User: The target is a phage tail assembly protein.

Target sequence: MSQTQSDTFKLSYPFTTAAGTRVEQVELKRLTVKDLKQVRKISKDPADWDEPLIARSTGILPEDLDNMDLTDYMELQKRFQQVTGLGKSDENADAGAGAAGEVV

Starting nanobody, numbered sequentially: QVQLQESGGGLVQAGGSLRLSCAASGNLSGIFFMGWYRQAPGKERELVAGIVLGVLIDYADSVKGRFTISRDNAKNTVYLQMNSLKPEDTAVYYCAVLRFNSDSGKLFKPYWGQGTQVTVSS

In silico complex, binder last:
């Protein structure tokens, strides 16, 4: 098991973006805290951050992600979690600055 | 499954304080967000305060400077200290957890507590 397995994910059902680009595979990138802050500017409700976060990781516009085959999108979500490490918790949840109950 | 137990609500005079607690249990793997929403009569549920991945703390504009969120990771408990309460803060307050859920076609699955009533009288 590699930690950066699947920088590139080949689609089972390639598609064409609105701009006319053919998408046959997707490269995923790790995100930074800046990416989280940018997504927060788009929506204040974290429940809606999933597509914007994936869009930033893949460089694919949200509108174009909406045209991806559902099974490919579900695999993309799985690989997104693997590449970015977001929400991994097989150890304690990543606590960052707030781990000891300290906040603000 | 995630189970959330809120406590600490009640009736308080304007200008007063309350502290809410939310204890999480069950499958706590993959937590992206843990925090508080509220819903006043006739209004939609809105974010009050939350902690994303332990690194980003967010507050609704209406509560900044008055409310403070904190977390005890050892107890999987999140707290909301509510100071300088106003009648506009009257609502049912819900603890919420968002977990990664790669099996459903939606990245995050929300879990909600039962809610605790906060009533601020003038």
């Amino acid at each position: 098991m590699s930690q950066t397995q699947s920088d590139t994910f080949k689609l089972s059902y390639p598609f064409t973006t609105a701009a006319g680009t053919r998408v046959e595979q997707v490269e995923l990138k790790r995100l930074t805290v800046k990416d989280l802050k940018q997504v927060r500017k788009i929506s204040k409700d974290p429940a809606d951050w999933d597509e914007p976060l994936i869009a930033r990781s893949t460089g694919i516009l949200p509108e174009d992600l909406d045209n991806m085959d559902l099974t490919d999108y579900m695999e993309l979500q799985k690989r997104f979690q693997q590449v970015t490490g977001l929400g991994k918790s097989d150890e304690n949840a990543d606590a960052g600055a707030g781990a000891a109950g300290e906040v603000v | 499954q995630v189970q959330l137990q809120e406590s600490g609500g009640g009736l308080v005079q304007a200008g007063g304080s309350l502290r809410l607690s939310c204890a999480a249990s069950g499958n706590l793997s993959g937590i992206f967000f843990m925090g508080w929403y509220r819903q006043a009569p006739g209004k939609e549920r809105e974010l009050v305060a939350g902690i994303v991945l332990g690194v980003l703390i967010d507050y609704a504009d209406s509560v900044k400077g008055r409310f403070t969120i904190s977390r005890d990771n050892a107890k999987n408990t999140v707290y909301l200290q509510m100071n300088s309460l106003k009648p506009e803060d009257t609502a049912v307050y819900y603890c919420a957890v968002l977990r990664f859920n790669s099996d459903s076609g939606k990245l995050f699955k929300p879990y909600w507590g039962q809610g605790t009533q906060v009533t601020v009288s003038s």

Advisor: All structures and binding effects here are computed predictions, not measurements.

User: Binder L28 has no steady contact, F33 rests on target P46, and F108 on target W49, D50 and L53. Is L28->S + F33->I + F108->P predicted to be worth keeping?

Advisor: No, predicted binding declines sharply, and the variant has no reliable pose. Removing two aromatic rings from the interface is a plausible cause, though the mutations cannot be separated. The starting design remains the template.

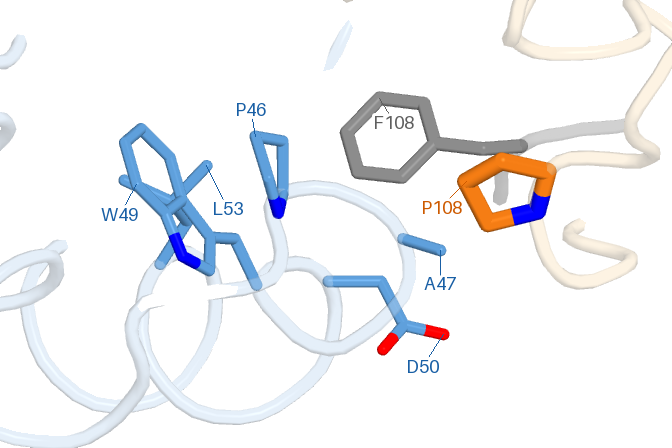
F108->P overlaid on the earlier pose near target P46, W49, D50 and L53, with the old side chain gray, the new one orange and target residues blue. In every panel, a dashed line is a polar contact in that particular model; only those that persist from model to model count as bonds in the text.

User: Does L28->V alone, at that noncontacting CDR1 position, leave predicted binding unchanged?

Advisor: No, it goes down, and the binder's placement is uncertain. Contacts don't explain this; leucine may support the loop's shape.

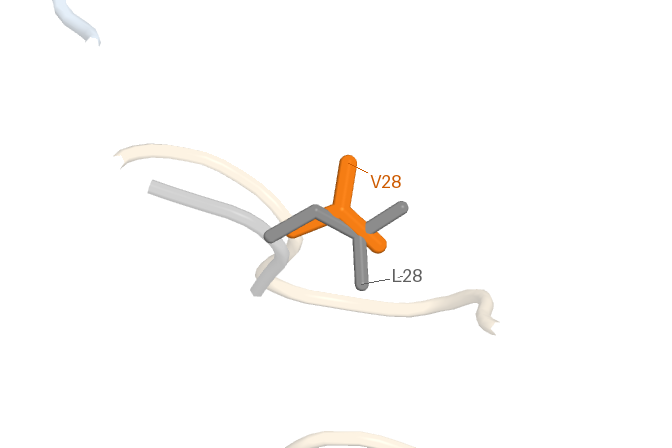
L28->V overlaid on the earlier pose, with no target residue close enough to draw.

User: Binder S29 and G30 only graze target G87 and S89. What is the predicted impact of S29->L + G30->T?

Advisor: Binding is predicted to weaken greatly, with no dependable pose. The loop may need glycine's flexibility, or may accommodate leucine poorly.

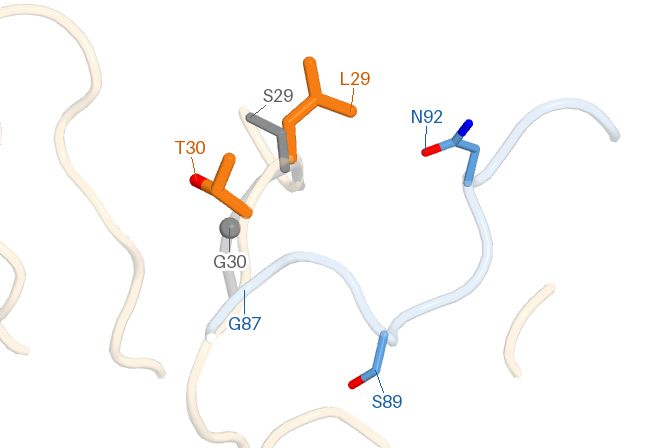
S29->L + G30->T near target G87, S89 and N92.

User: In CDR2, D58 forms a salt bridge with target R40. Does D58->L improve predicted binding?

Advisor: Yes, and this becomes the template. L58 still lies against target R40 and also reaches P46 and W49. The binder shifts, moving its F100 from target Q81 and G87 toward D50. Covering the nonpolar proline and tryptophan rings probably outweighs the lost charge pair.

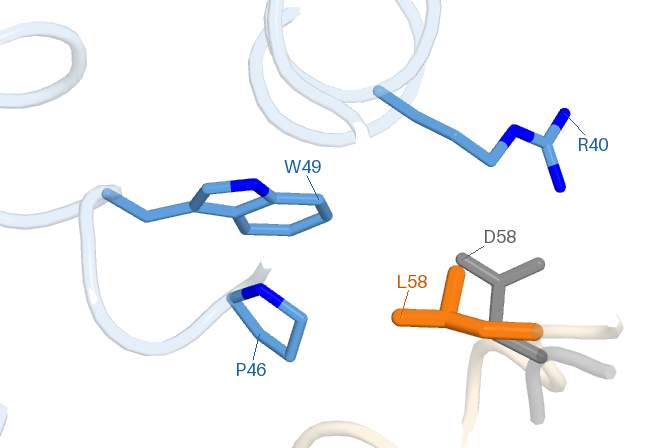
D58->L with target R40, P46 and W49.

User: In CDR3, F100 now leans on target D50 and L86, and N101 brushes target Q81. Would F100->T + N101->T strengthen the modelled grip?

Advisor: Yes, it does, and both mutations join the template. T100 keeps target L86, while T101 makes a backbone hydrogen bond with target Q81. Binder K106 gains salt bridges to target D48 and D50 and a hydrogen bond to the A47 backbone. A smaller residue at 100 may let the loop settle better.

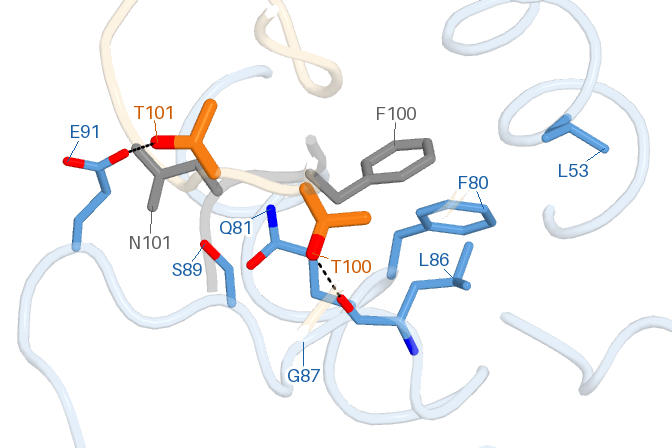
F100->T + N101->T near target F80, Q81, L86 and G87.

User: Binder S29 now touches target D90, and T100 touches target L86. What is the expected outcome of S29->L + T100->Q?

Advisor: Probably diminished binding. L29 meets target S89, and Q100 spreads over target Q81, L86 and G87. However, binder F108 leaves target W49, and binder K106 loses A47 and D48. The longer glutamine may displace CDR3, though L29 could also contribute.

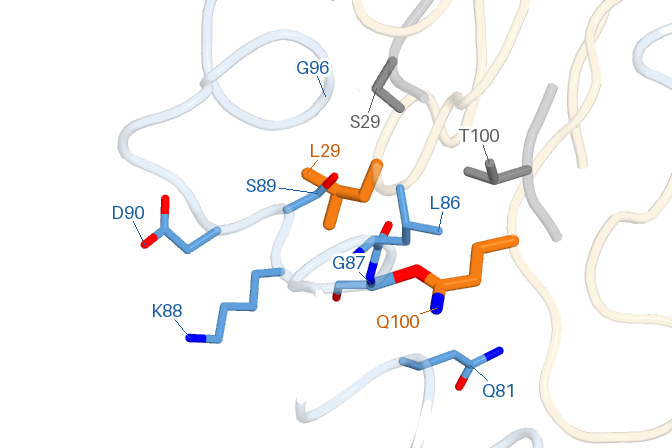
S29->L + T100->Q near target Q81, L86, G87, S89 and D90.

User: Binder F32 sits against target L36, W49 and L53, R99 has no lasting contact, and T100 rests on target L86. Would F32->L + R99->K + T100->F be worth adopting?

Advisor: No, predicted binding falls steeply. L32 only skims target P46, K99 stays unengaged, and F100 covers target Q81, L86 and G87. Binder L56 also loses target W49. Leucine probably cannot fill the hydrophobic patch as the ring does, and renewed bulk at 100 may add to the cost.

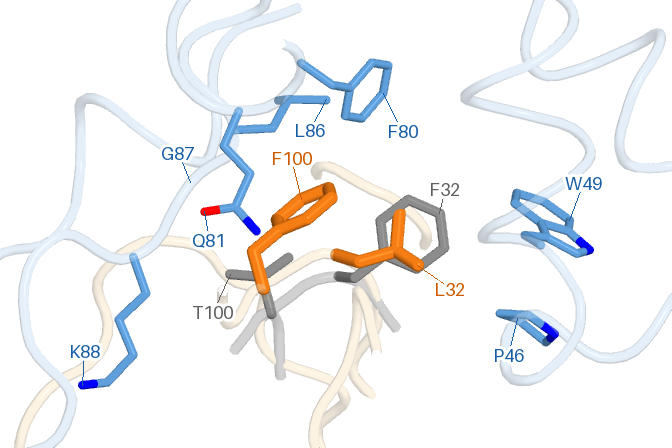
F32->L + T100->F near target P46, W49, Q81, L86 and G87.

User: Binder S29 touches target D90, and Y111 has no regular partner. Does S29->T + Y111->A leave predicted binding unchanged?

Advisor: Yes, essentially, so the template stays. T29 grazes target K88 and A111 makes no steady contact, suggesting that neither original side chain contributes much.

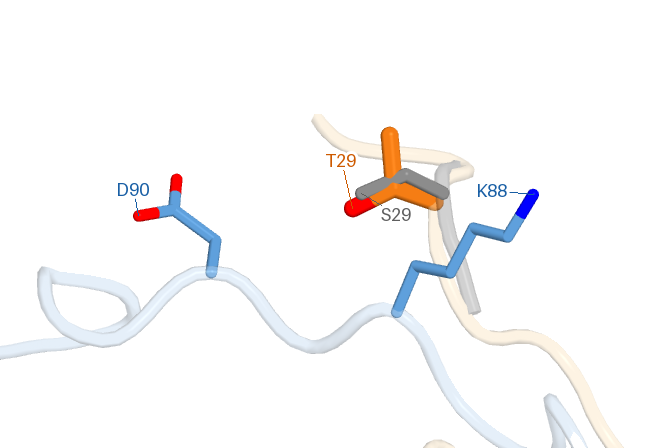
S29->T near target K88 and D90, with the old binder overlaid on the new pose.

User: Binder N27 lies outside the interface, L53 meets target L86, and L98 meets target P46 and A47. What impact is predicted for N27->L + L53->Y + L98->Y?

Advisor: A large drop in predicted binding. L27 stays unengaged. Y53 adds target L36 and T84, hydrogen bonding to the T84 backbone, and Y98 adds a hydrogen bond to target D45. Yet binder L56 loses target R40, and binder K106 loses A47 and D48. The larger rings may push the binder out of position despite their new contacts.

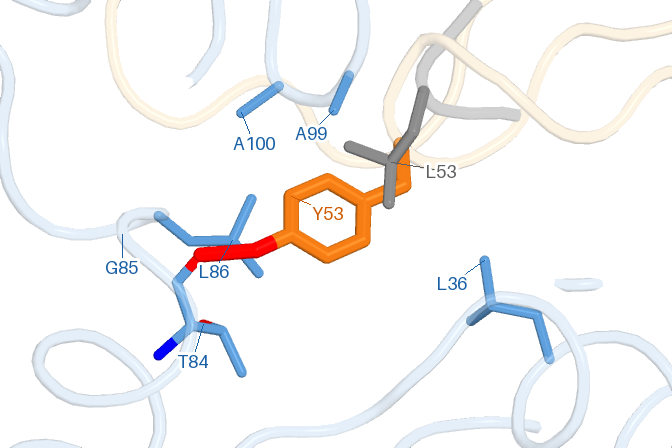
L53->Y near target L36, T84 and L86.

User: Binder L107 lies against target D50, F80 and Q81, with a backbone hydrogen bond to D50; K109 and Y111 have no steady partners. Does L107->K + K109->A + Y111->N improve predicted binding?

Advisor: No, it makes it much worse. K107 trades those contacts for a salt bridge with target D48, while A109 and N111 remain unengaged. Binder L56 loses target K37 and R40, and binder T101 loses Q81. A charged side chain probably suits the site beside target F80 poorly.

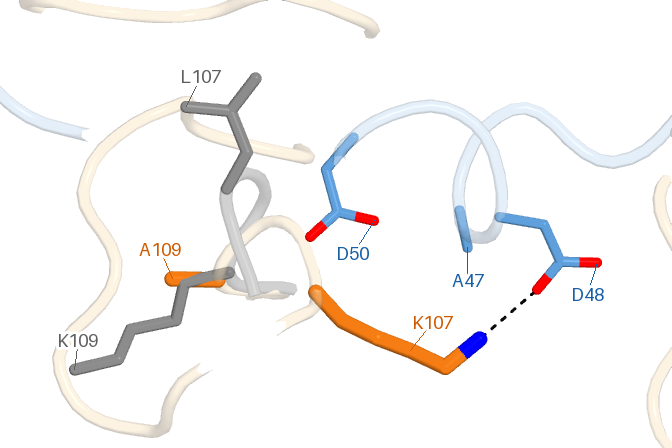
L107->K + K109->A near target A47, D48 and D50, with the old binder overlaid on the new pose.

User: Binder T101 has a backbone hydrogen bond with target Q81. Would reverting it, T101->N, tighten the predicted grip?

Advisor: No, it stays roughly where it is, and T101 is retained. Asparagine keeps that bond, although binder K106 loses target D48. This suggests that F100->T supplies most of the earlier pair's gain.

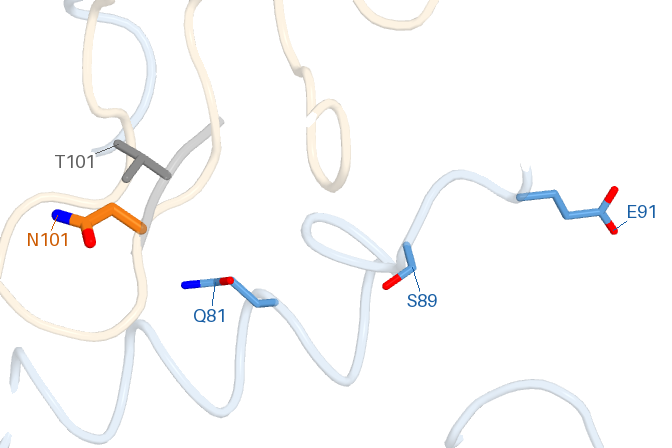
T101->N near target Q81, S89 and E91.

User: Binder L98 covers target P46 and A47, L107 covers target D50, F80 and Q81, and F108 covers target W49 and D50. What is expected from L98->R + L107->F + F108->R?

Advisor: Probably much weaker binding, with no trustworthy pose. Despite the nearby target aspartates, arginines likely make poor substitutes for hydrophobic packing. The effect of F107 cannot be separated out.

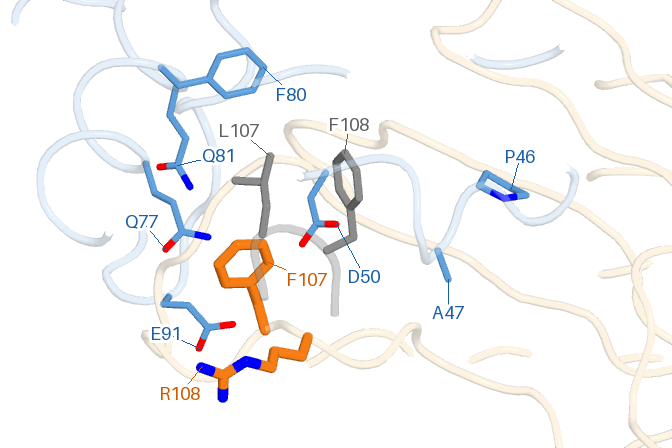
L107->F + F108->R overlaid on the earlier pose near target P46, D50, F80 and Q81.

User: Would S29->W, replacing the binder serine that touches target D90, be worth keeping?

Advisor: Not especially; predicted binding barely changes. W29 reaches target S89 and V103, while binder K106 loses A47 and D48. This end of the target may be too flexible to reward extra packing.

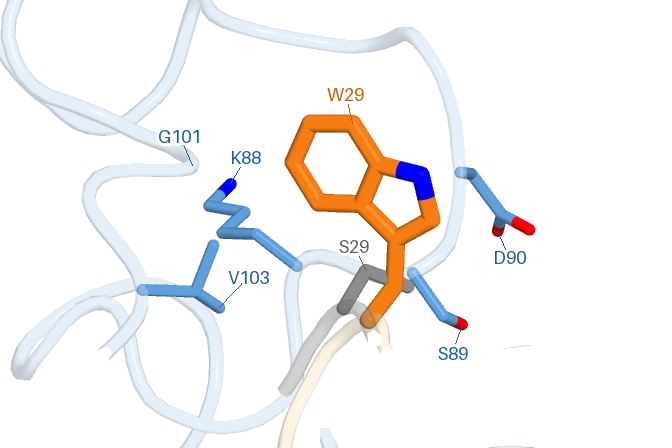
S29->W near target S89, D90 and V103.

User: Binder R99 has no persistent contact. Does R99->L leave predicted binding as it is?

Advisor: Yes, about the same, and it is not adopted. L99 is equally unengaged, so the charge here appears dispensable.

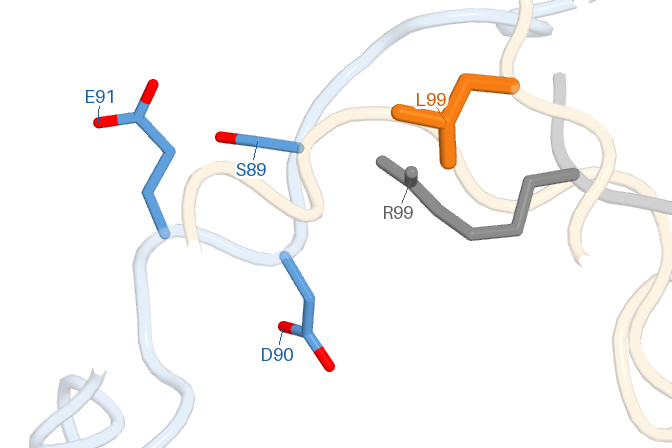
R99->L near target S89, D90 and E91.

User: Binder I57 brushes target R40 and G105 brushes target Q77. Binder K106 pairs with target D48 and D50 and bonds to the A47 backbone. What is the predicted impact of I57->T + G105->L + K106->R?

Advisor: Predicted binding increases, and all three enter the template. T57 makes a backbone hydrogen bond with target R40. L105 makes one with target Q77 and packs against target L70 and M74, while R106 preserves the lysine's interactions. Covering that hydrophobic helix surface is a plausible benefit, but no mutation can be credited alone.

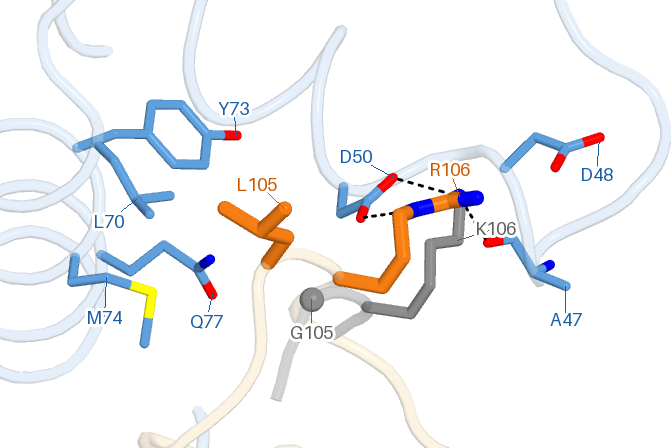
G105->L + K106->R with target A47, D48, D50, L70, M74 and Q77.

User: Binder F33 rests on target P46, S102 skims target M74, K78 and Q81, and F108 lies on target W49 and D50. Does F33->L + S102->L + F108->M improve predicted binding?

Advisor: No, it is far worse. L33 keeps target P46 and L102 meets K78, but M108 makes only glancing contacts, and binder L56 loses target R40 and W49. Flexible methionine probably cannot replace a flat ring against the tryptophan.

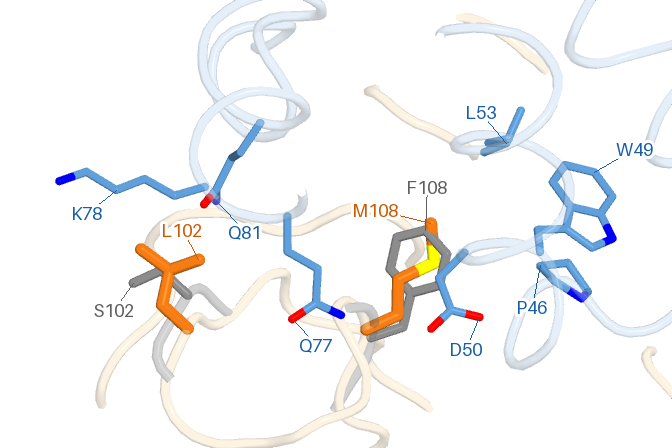
S102->L + F108->M near target W49, D50, L53 and K78.

User: Binder F32 now contacts target W49, L53 and L86, F33 contacts target P46, and S104 has a backbone hydrogen bond with target Q77. Would F32->Y + F33->Y + S104->V strengthen the modelled grip?

Advisor: No, it weakens it greatly. Y33 and V104 keep their predecessors' contacts, but Y32 leaves the hydrophobic patch for target P46, hydrogen bonding to its backbone. The added hydroxyl is likely unwelcome among those nonpolar side chains.

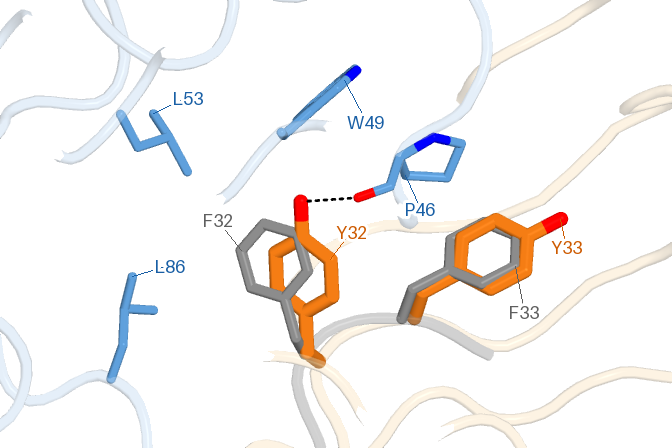
F32->Y + F33->Y near target P46, W49, L53 and L86.

User: Binder T101 bonds with target Q81, S102 skims target M74, K78 and Q81, and L105 contacts target L70, M74 and Q77. What is expected from T101->N + S102->K + L105->V?

Advisor: Probably unchanged binding, so the template stands. The backbone bonds with target Q81 and Q77 persist, and K102 touches the target only lightly. V105 packs on target L70 and Y73, suggesting that a smaller hydrophobic residue also serves.

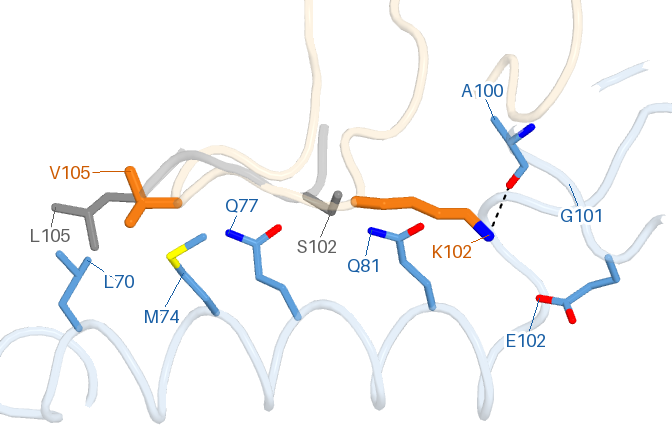
S102->K + L105->V near target L70, M74, Q77 and Q81.

User: Binder D103 grazes target M74, and S104 has its backbone bond with target Q77. Would D103->T + S104->T be worth adopting?

Advisor: Not especially; predicted binding hardly moves. T103 has no steady contact, and T104 only brushes target M74 and Q77, so the lost hydrogen bond seems to matter little.

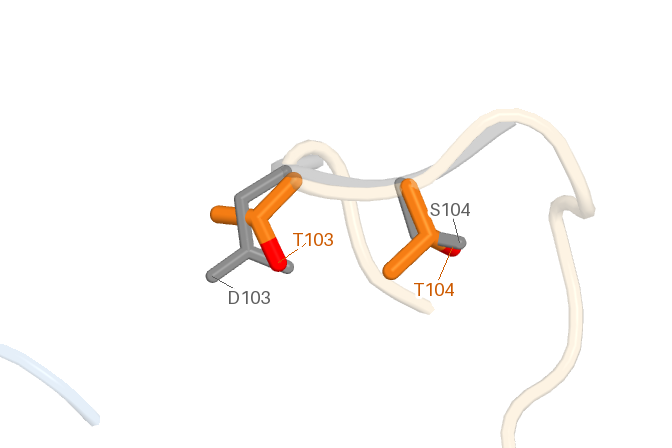
D103->T + S104->T with the old binder overlaid on the new pose and no target residue close enough to draw.

User: Which design comes out best, and what does this target want?

Advisor: The best carries I57->T + D58->L + F100->T + N101->T + G105->L + K106->R. Its predicted binding is far better than the starting design's, with moderate confidence in the interface.

Final sequence: QVQLQESGGGLVQAGGSLRLSCAASGNLSGIFFMGWYRQAPGKERELVAGIVLGVLTLYADSVKGRFTISRDNAKNTVYLQMNSLKPEDTAVYYCAVLRTTSDSLRLFKPYWGQGTQVTVSS

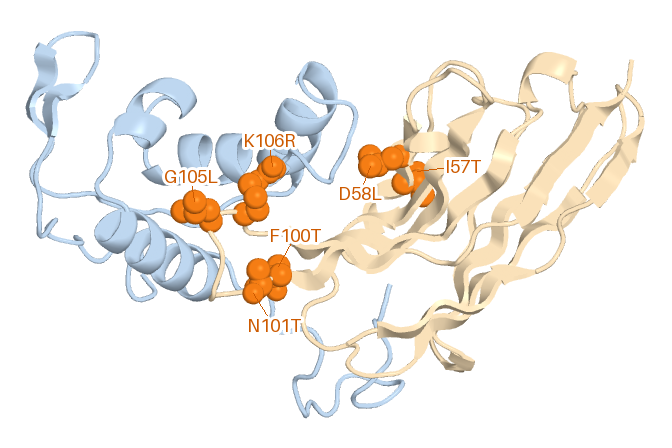
The final complex, with the target pale blue, the binder pale orange and side chains that differ from the start as orange spheres.

The predictions favor hydrophobic coverage of target P46, W49, L53 and L86. In the binder, that means phenylalanines at 32, 33 and 108 and leucines at 53, 56, 58 and 98, with L107 against target F80. L58 has the most direct support, since most of the other evidence comes from combined mutations.

They also favor a compact threonine at binder position 100, leucine or valine at 105 beside target L70, and a positive residue at 106 facing target D48 and D50. Backbone hydrogen bonds with target R40, Q77 and Q81 complete the interface, and binder positions 99 and 101 tolerate the substitutions tried.

The predictions argue against replacing the phenylalanines, placing charges at binder 98, 107 or 108, enlarging 53, 98 or 100, or disturbing L28 and G30. A new hydrogen bond or salt bridge is not expected to make up for lost hydrophobic packing.